Minibinder design against a maize SIAH-type domain protein

The starting design is a 68-residue helical minibinder set against a SIAH-type domain-containing protein from Zea mays, possibly one domain of it. All structures and binding outcomes here are computed predictions, not assay measurements.

Target sequence: MFKSNGCYDAISYLEKVTHEETCQRAPYKCPVDGCAYSGLRLGYHVAQDHGHDDDGLASVVFIYGKAVATVRKDEPFRVLLQRNTERVFLLLNGHDLLQGRSLSLLCLGPRFQDGVEVELKYKMEVSGGAPGALTLSASGTIPFARRLDGFQAKGFLFVPDAYWGSAGSISVTVRIYV

Starting design: SLSPKEISKKIINEVLDELQRQGGDVDDARLRKVFKKHAAKYPSLSKADQRKTLQKTKRYLNLPLDSN

Here is the predicted structure of the unmutated complex.
């Protein structure tokens, strides 16, 4: 057993720091169907390679912390982009719920900024199409992951089938707070 | 000289940057005003390509697309 003499503590500390940096440098997998990208510059990749109009993926952007997405009932997710970051947000549309769908958020991107773990708060709202329809909303903290595959949301906003209208789509407003 | 695709990307980025600086909600009228200002800086872009560029910008902002 060694009292702290600097040698063992320094080695142990350095090993821990190197391990955490290596874990934080693990790649992010692009969620776009058919894309093989896996790397550390996911936000840049999506903006460059999936931002043009020829592919099927229609991303929306946050302007002043707000993004609005029209989600079709059969769409598994929509991409929400925070410009000039490496974070890619997914608005997930869950399946297999009786009489409705579950909406949730996921961030694919770095959870640290300047060495500090960030917490991303959100508010999500859905308005019904009919006059007088209730606004549904949920607030929470956006979870982080490195890939969509295997992710299981813990929290969601339940949207009843009646909200989807004859067009089979809804308008979802997402606000993000730092 | 810049290709039409490169010019289109520059216009989109400039429009989104200005809308971010202005803040507030974005509607069709506000987008068209900002878009006209930035598209005018690139007169070599054809009117057809300007219309495609506007539609792409509308997709980013979740605004209704023109039916044409």
């Amino acid at each position: 057993m060694f009292k702290s003499n600097g040698c063992y503590d320094a080695i142990s500390y350095l090993e821990k720091v190197t391990h955490e940096e290596t874990c934080q440098r693990a790649p992010y997998k692009c969620p776009v169907d058919g894309c093989a990208y896996s790397g550390l510059r996911l936000g840049y990749h999506v903006a460059q390679d999936h931002g043009h109009d020829d592919d099927g993926l229609a991303s929306v952007v946050f302007i002043y912390g707000k993004a609005v997405a029209t989600v079709r009932k059969d769409e598994p997710f929509r991409v929400l982009l925070q410009r000039n970051t490496e974070r890619v947000f997914l608005l997930l549309n869950g399946h297999d719920l009786l009489q409705g769908r579950s909406l949730s958020l996921l961030c694919l991107g770095p959870r640290f900024q300047d060495g500090v773990e960030v917490e991303l708060k959100y508010k999500m709202e859905v308005s019904g199409g009919a006059p007088g329809a209730l606004t549904l909303s949920a607030s929470g903290t956006i979870p982080f992951a490195r890939r969509l595959d295997g992710f299981q949301a813990k929290g969601f906003l339940f949207v009843p089938d009646a909200y989807w209208g004859s067009a089979g789509s809804i308008s979802v407003t997402v606000r993000i707070y730092v | 000289s810049l290709s039409p695709k490169e010019i289109s990307k520059k216009i989109i980025n400039e429009v989104l940057d200005e809308l971010q600086r202005q803040g507030g909600d974005v509607d069709d009228a506000r987008l068209r005003k900002v878009f006209k200002k930035h598209a005018a800086k690139y007169p070599s872009l054809s009117k057809a390509d300007q219309r495609k560029t506007l539609q792409k910008t509308k997709r980013y902002l979740n605004l209704p697309l023109d039916s044409n």

The binder's first helix lies along target loop residues V61, Y64 and R83, and D25, in the following loop, pairs with target K66. Its third helix meets target G51, H52, S59, V61 and I63, and N62, just beyond it, reaches a target strand at V68 to T70. Each round makes replacements in the parent sequence, the best design so far, and is compared with it.

Round 1. The replacements are K9→Q and Q20→E in helix 1 and L61→Y in helix 3. K9 grazes target Q48, Q20 hydrogen-bonds to the backbone of target Y64, and L61 rests against target I63. The variant is predicted to bind far more loosely than the parent sequence. No reliable binding mode emerges. A tyrosine ring may crowd target I63, but the three changes cannot be separated.

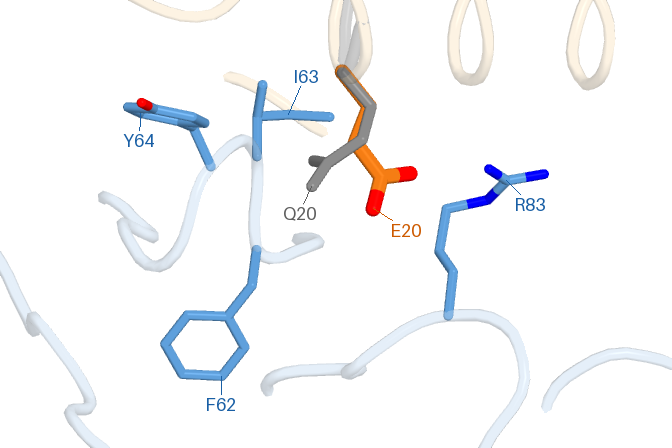
Q20→E, laid onto the parent's pose near target F62, I63, Y64 and R83, with the old side chain gray, the new one orange and target residues blue. Dashes in these pictures mark polar contacts in a single prediction; the text counts only contacts that most of the models share.

Round 2. This round combines L16→K (helix 1), G24→V (loop), and K56→T and L61→I (helix 3). L16 sits against target V61 and R83, G24 brushes target Y64, and K56 and L61 lean on target H52 and I63 respectively. With these in the binder, predicted affinity falls sharply, and the complex has no dependable arrangement. Lysine at 16 plausibly suits neither a hydrophobic valine nor a positive arginine, though any of the four could contribute.

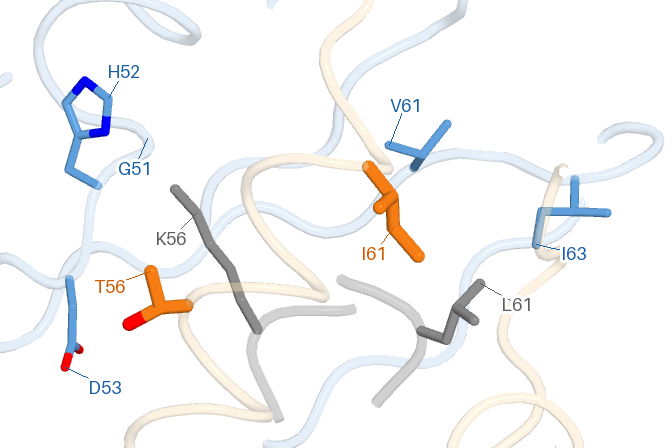
K56→T and L61→I with target G51, H52, D53, V61 and I63.

Round 3. D25→M replaces the loop aspartate that forms a salt bridge with target K66. If it is introduced, the computed verdict is severe impairment. Methionine holds no lasting contact with the target, and a new salt bridge between binder K5 and target D53 does not make up for it. The likely cause is the loss of a negative partner for the target's lysine.

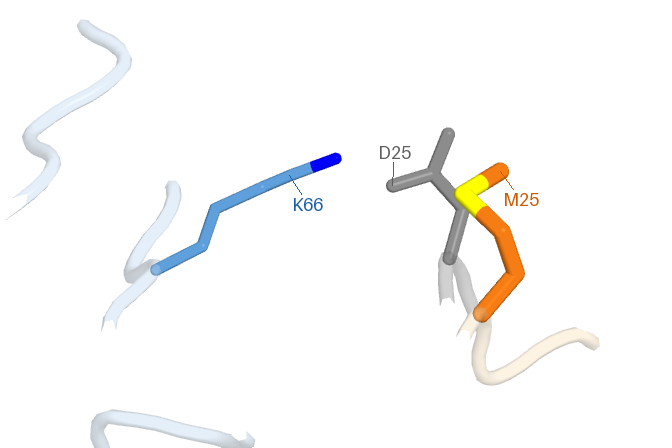
D25→M with target K66.

Round 4. N62→Q lengthens a loop residue that lies against target V68 and A69 and hydrogen-bonds to both the backbone and side chain of target T70. Swapping it in leaves a much weaker predicted binder, with no trustworthy placement on the target. Glutamine keeps the amide but carries it one carbon farther out, which suggests that these bonds need a precise reach.

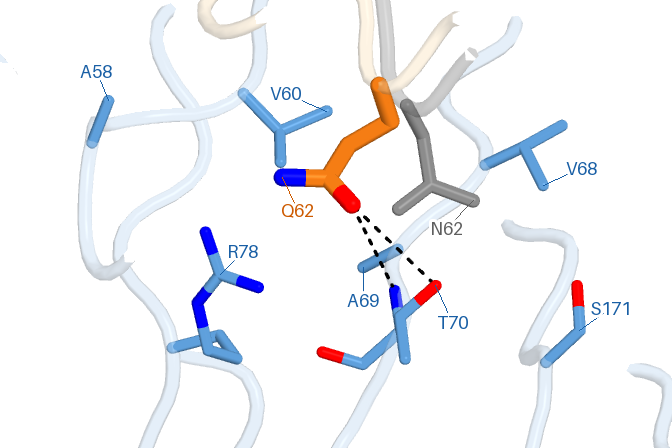
N62→Q with nearby target residues, including V68, A69, T70 and S171.

Round 5. N62→L puts a nonpolar side chain of similar size in place of the same asparagine, the partner of target V68 to T70. This pushes modelled binding steeply downward, again without a settled pose. Leucine's side chain cannot hydrogen-bond, so rounds 4 and 5 together imply that the site needs both a polar group and the right length.

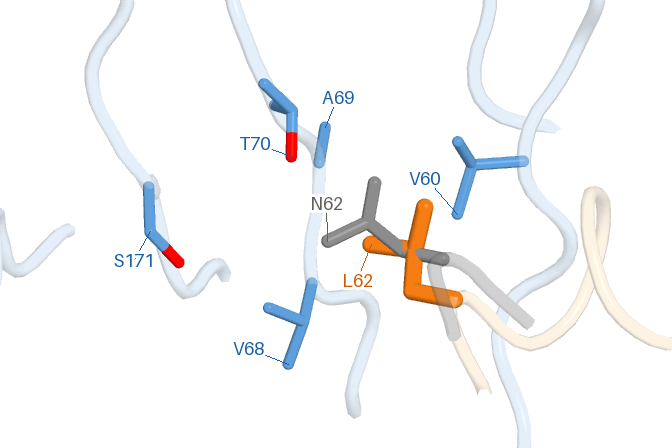
N62→L with target V60, V68, A69, T70 and S171.

Round 6. Y60→L changes a helix 3 tyrosine that touches target G51, S59 and V61, hydrogen-bonds to the G51 backbone, and makes a backbone-to-backbone bond with V61. Under this replacement, predicted binding is better. Leucine gives up target G51 but keeps the other contacts, so the tyrosine's hydrogen bond appears dispensable. A slimmer side chain may settle more easily beside target V61. Y60→L enters the parent sequence.

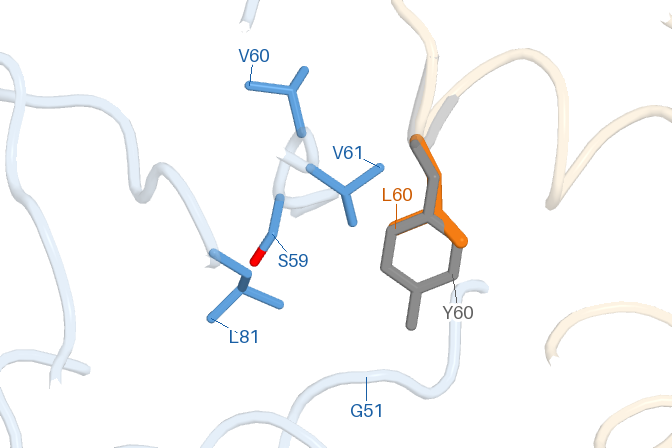
Y60→L with target G51, S59, V60, V61 and L81.

Round 7. E14→A and Q20→E in helix 1 come with Q55→N in helix 3. Only Q20 has a regular target contact, its bond to the Y64 backbone. The variant is predicted to bind more tightly than the parent sequence. E20 keeps that bond, and both it and binder L16 now lie against target I63, while A14 and N55 stay clear. Closer packing may explain the gain, but no replacement is isolated. Q20→E evidently need not be the culprit in round 1. All three are carried forward.

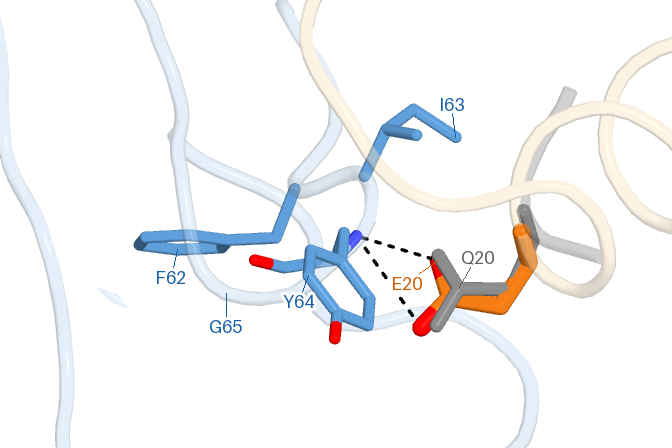
Q20→E with target F62, I63, Y64 and G65.

Round 8. L16→K, L19→Y and E20→Q all lie in helix 1. L16 touches target V61, I63 and R83, L19 just reaches I63, and E20 contacts I63 and the Y64 backbone. With these in place, expected affinity drops a long way, and no convincing pose remains. Glutamine at 20 is compatible with docking in earlier designs, so suspicion falls more on the bulky Y19 and on K16, shared with round 2.

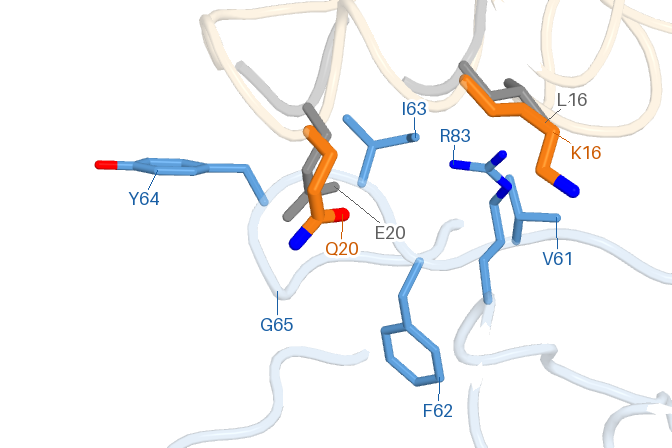
E20→Q and L16→K, laid onto the parent's pose near target V61, I63, Y64 and R83.

Round 9. T57→I alters a helix 3 residue with no persistent target contact. The computed verdict is essentially no change. Isoleucine also stays off the target, so its extra hydrophobic surface presumably finds nothing there to cover. The parent sequence keeps T57.

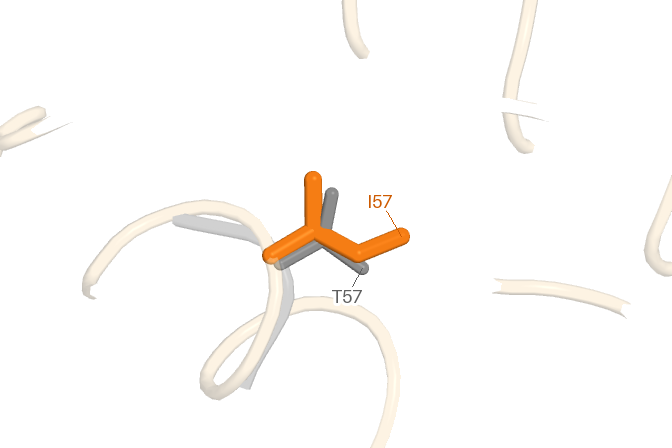
T57→I, with no target residue close enough to draw.

Round 10. The replacements are K10→L (helix 1), H38→Q (helix 2), L60→K (helix 3) and S67→P (final loop). Only L60 engages the target, through packing and a backbone bond with V61. Swapping in the set gives a stronger predicted binder. K60 keeps both contacts and restores a hydrogen bond to the target G51 backbone, binder V26 now meets target I63, and the other three stay out of contact. Lysine may offer leucine's nonpolar stem with a hydrogen-bonding tip, although the credit belongs to the set. All four join the parent sequence.

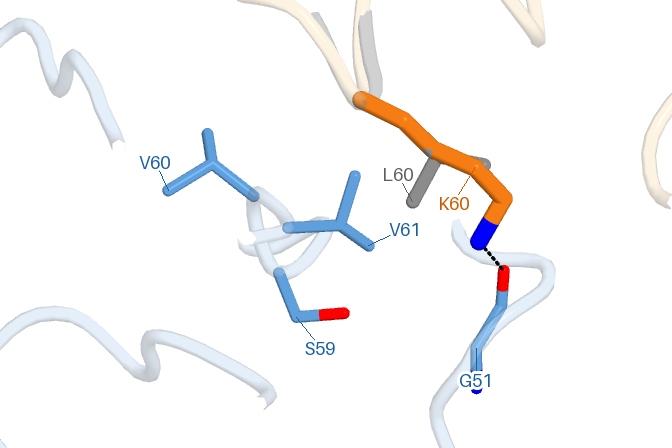
L60→K with target G51, S59, V60 and V61.

Round 11. L16→F enlarges the helix 1 residue lying against target V61, I63 and R83. This moves modelled binding neither clearly up nor down. Phenylalanine keeps all three partners; binder K60 gains a hydrogen bond to target S59, while binder L61 loses touch with target I63. The patch seems to accept a larger hydrophobic group without rewarding it, and L16 stays.

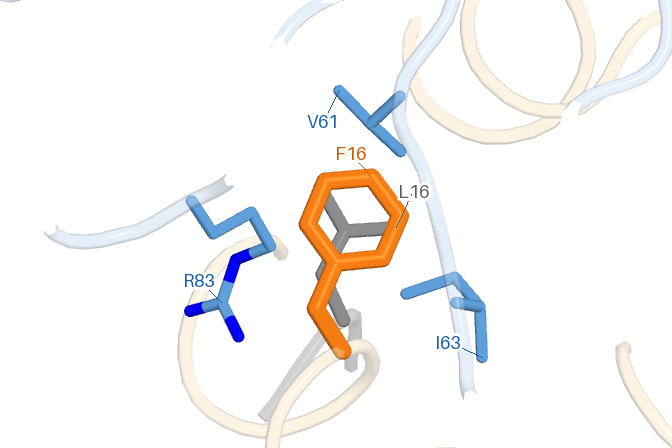
L16→F with target V61, I63 and R83.

Round 12. D25→Q neutralizes the loop aspartate, which now forms salt bridges with both target K66 and R175. Under this replacement, predicted binding is worse. Glutamine makes a hydrogen bond to K66 but loses R175, and binder V26 slips off target I63. As in round 3, the charge appears to matter, with a polar amide only a partial substitute. D25 is retained.

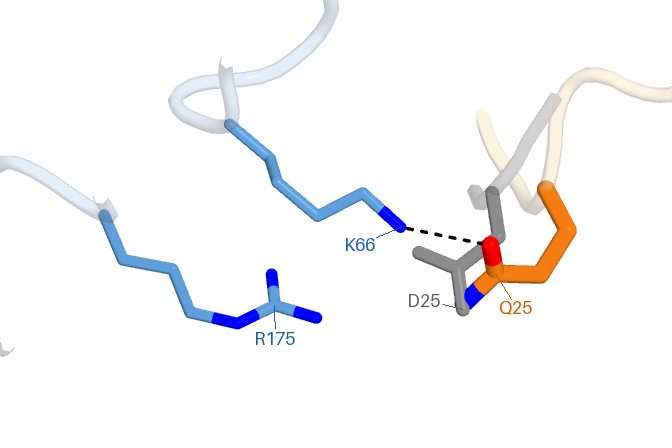
D25→Q with target K66 and R175.

Round 13. S1→G trims the binder's first residue, which has no stable target contact. The variant's predicted binding is about indistinguishable from that of the parent sequence. Glycine makes no contact either, as expected for a free chain end, and the replacement is not kept.

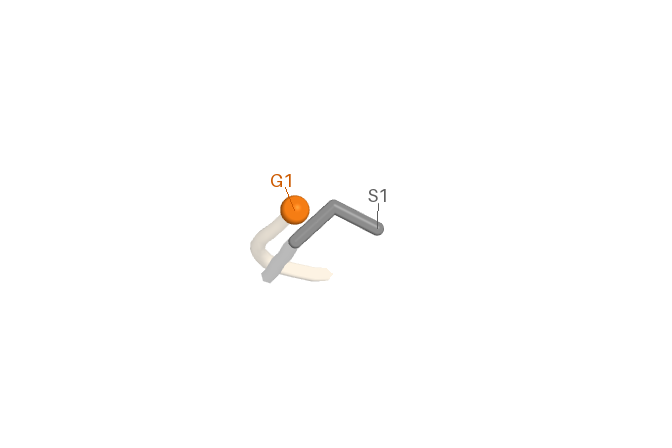
S1→G, with no target residue near enough to show.

Round 14. L19→I and E20→D in helix 1 accompany G23→L in the loop and R59→I in helix 3. L19 and G23 skim target I63 and Y64 respectively, E20 engages both, and R59 forms a salt bridge with target D54. With these in the binder, computed affinity falls heavily, and the docking becomes uncertain. Isoleucine cannot make that salt bridge, aspartate may fall short of target Y64, and leucine may crowd the turn, but their shares are unknown.

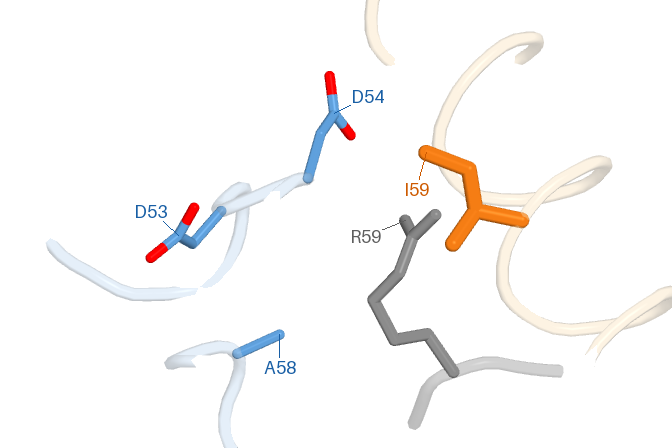
R59→I, laid onto the parent's pose near target D53, D54 and A58.

Round 15. L16→I, L19→M and E20→L change helix 1, and G23→K the adjoining loop. L16 covers target V61, I63 and R83, E20 contacts I63 and Y64, and L19 and G23 lightly touch I63 and Y64 respectively. If these are introduced, the predicted verdict is major impairment, with no credible pose. Leucine at 20 cannot supply a side-chain hydrogen bond, and G23 is lost as in round 14. Either could matter, but neither is tested alone.

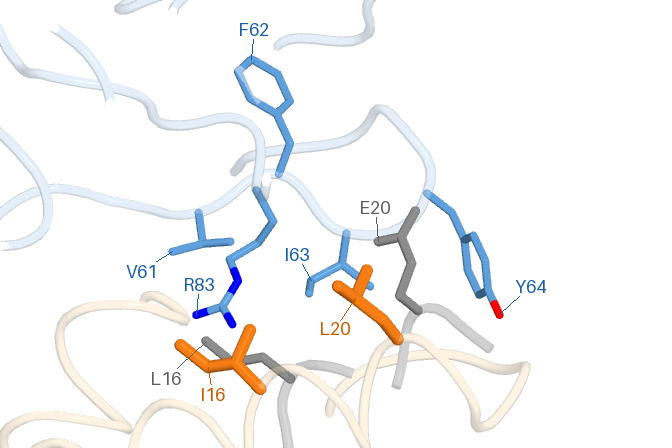
E20→L and L16→I with target V61, F62, I63, Y64 and R83.

The best design overall comes from round 10 and is predicted to bind far better than the start, with a confidently modelled interface. It carries K10→L, E14→A, Q20→E, H38→Q, Q55→N, Y60→K and S67→P.

Final design: SLSPKEISKLIINAVLDELERQGGDVDDARLRKVFKKQAAKYPSLSKADQRKTLNKTKRKLNLPLDPN

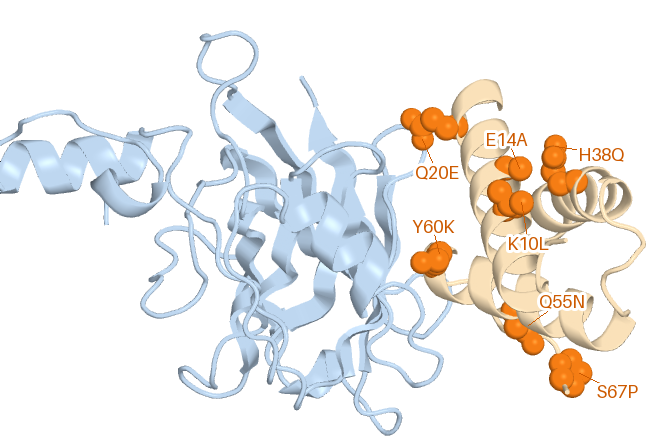
The whole final complex, with the target pale blue, the binder pale orange and side chains that differ from the start as orange spheres.

The predictions favor a binder that covers target V61 and I63 with nonpolar side chains and surrounds them with matched polar contacts. Binder L16, V26 and L61 supply that cover, and phenylalanine serves about equally at 16. The clearest preferences are asparagine at binder position 62, for target T70, and a negative charge at 25, for target K66 and R175. At 60, leucine is favored over tyrosine, and lysine belongs to the best combination; all three keep the backbone bond to target V61. The favored design also pairs binder E20 with the target Y64 backbone, D17 with target R83, and R59 with target D54, though none is tested alone.

The predictions argue against lengthening N62, making it nonpolar, or neutralizing D25. On weaker evidence from combined replacements, they also disfavor lysine at 16, a short or nonpolar residue at 20, and changes to L19, G23, G24 or L61. Single replacements away from the interface, at 1 and 57, bring no predicted gain.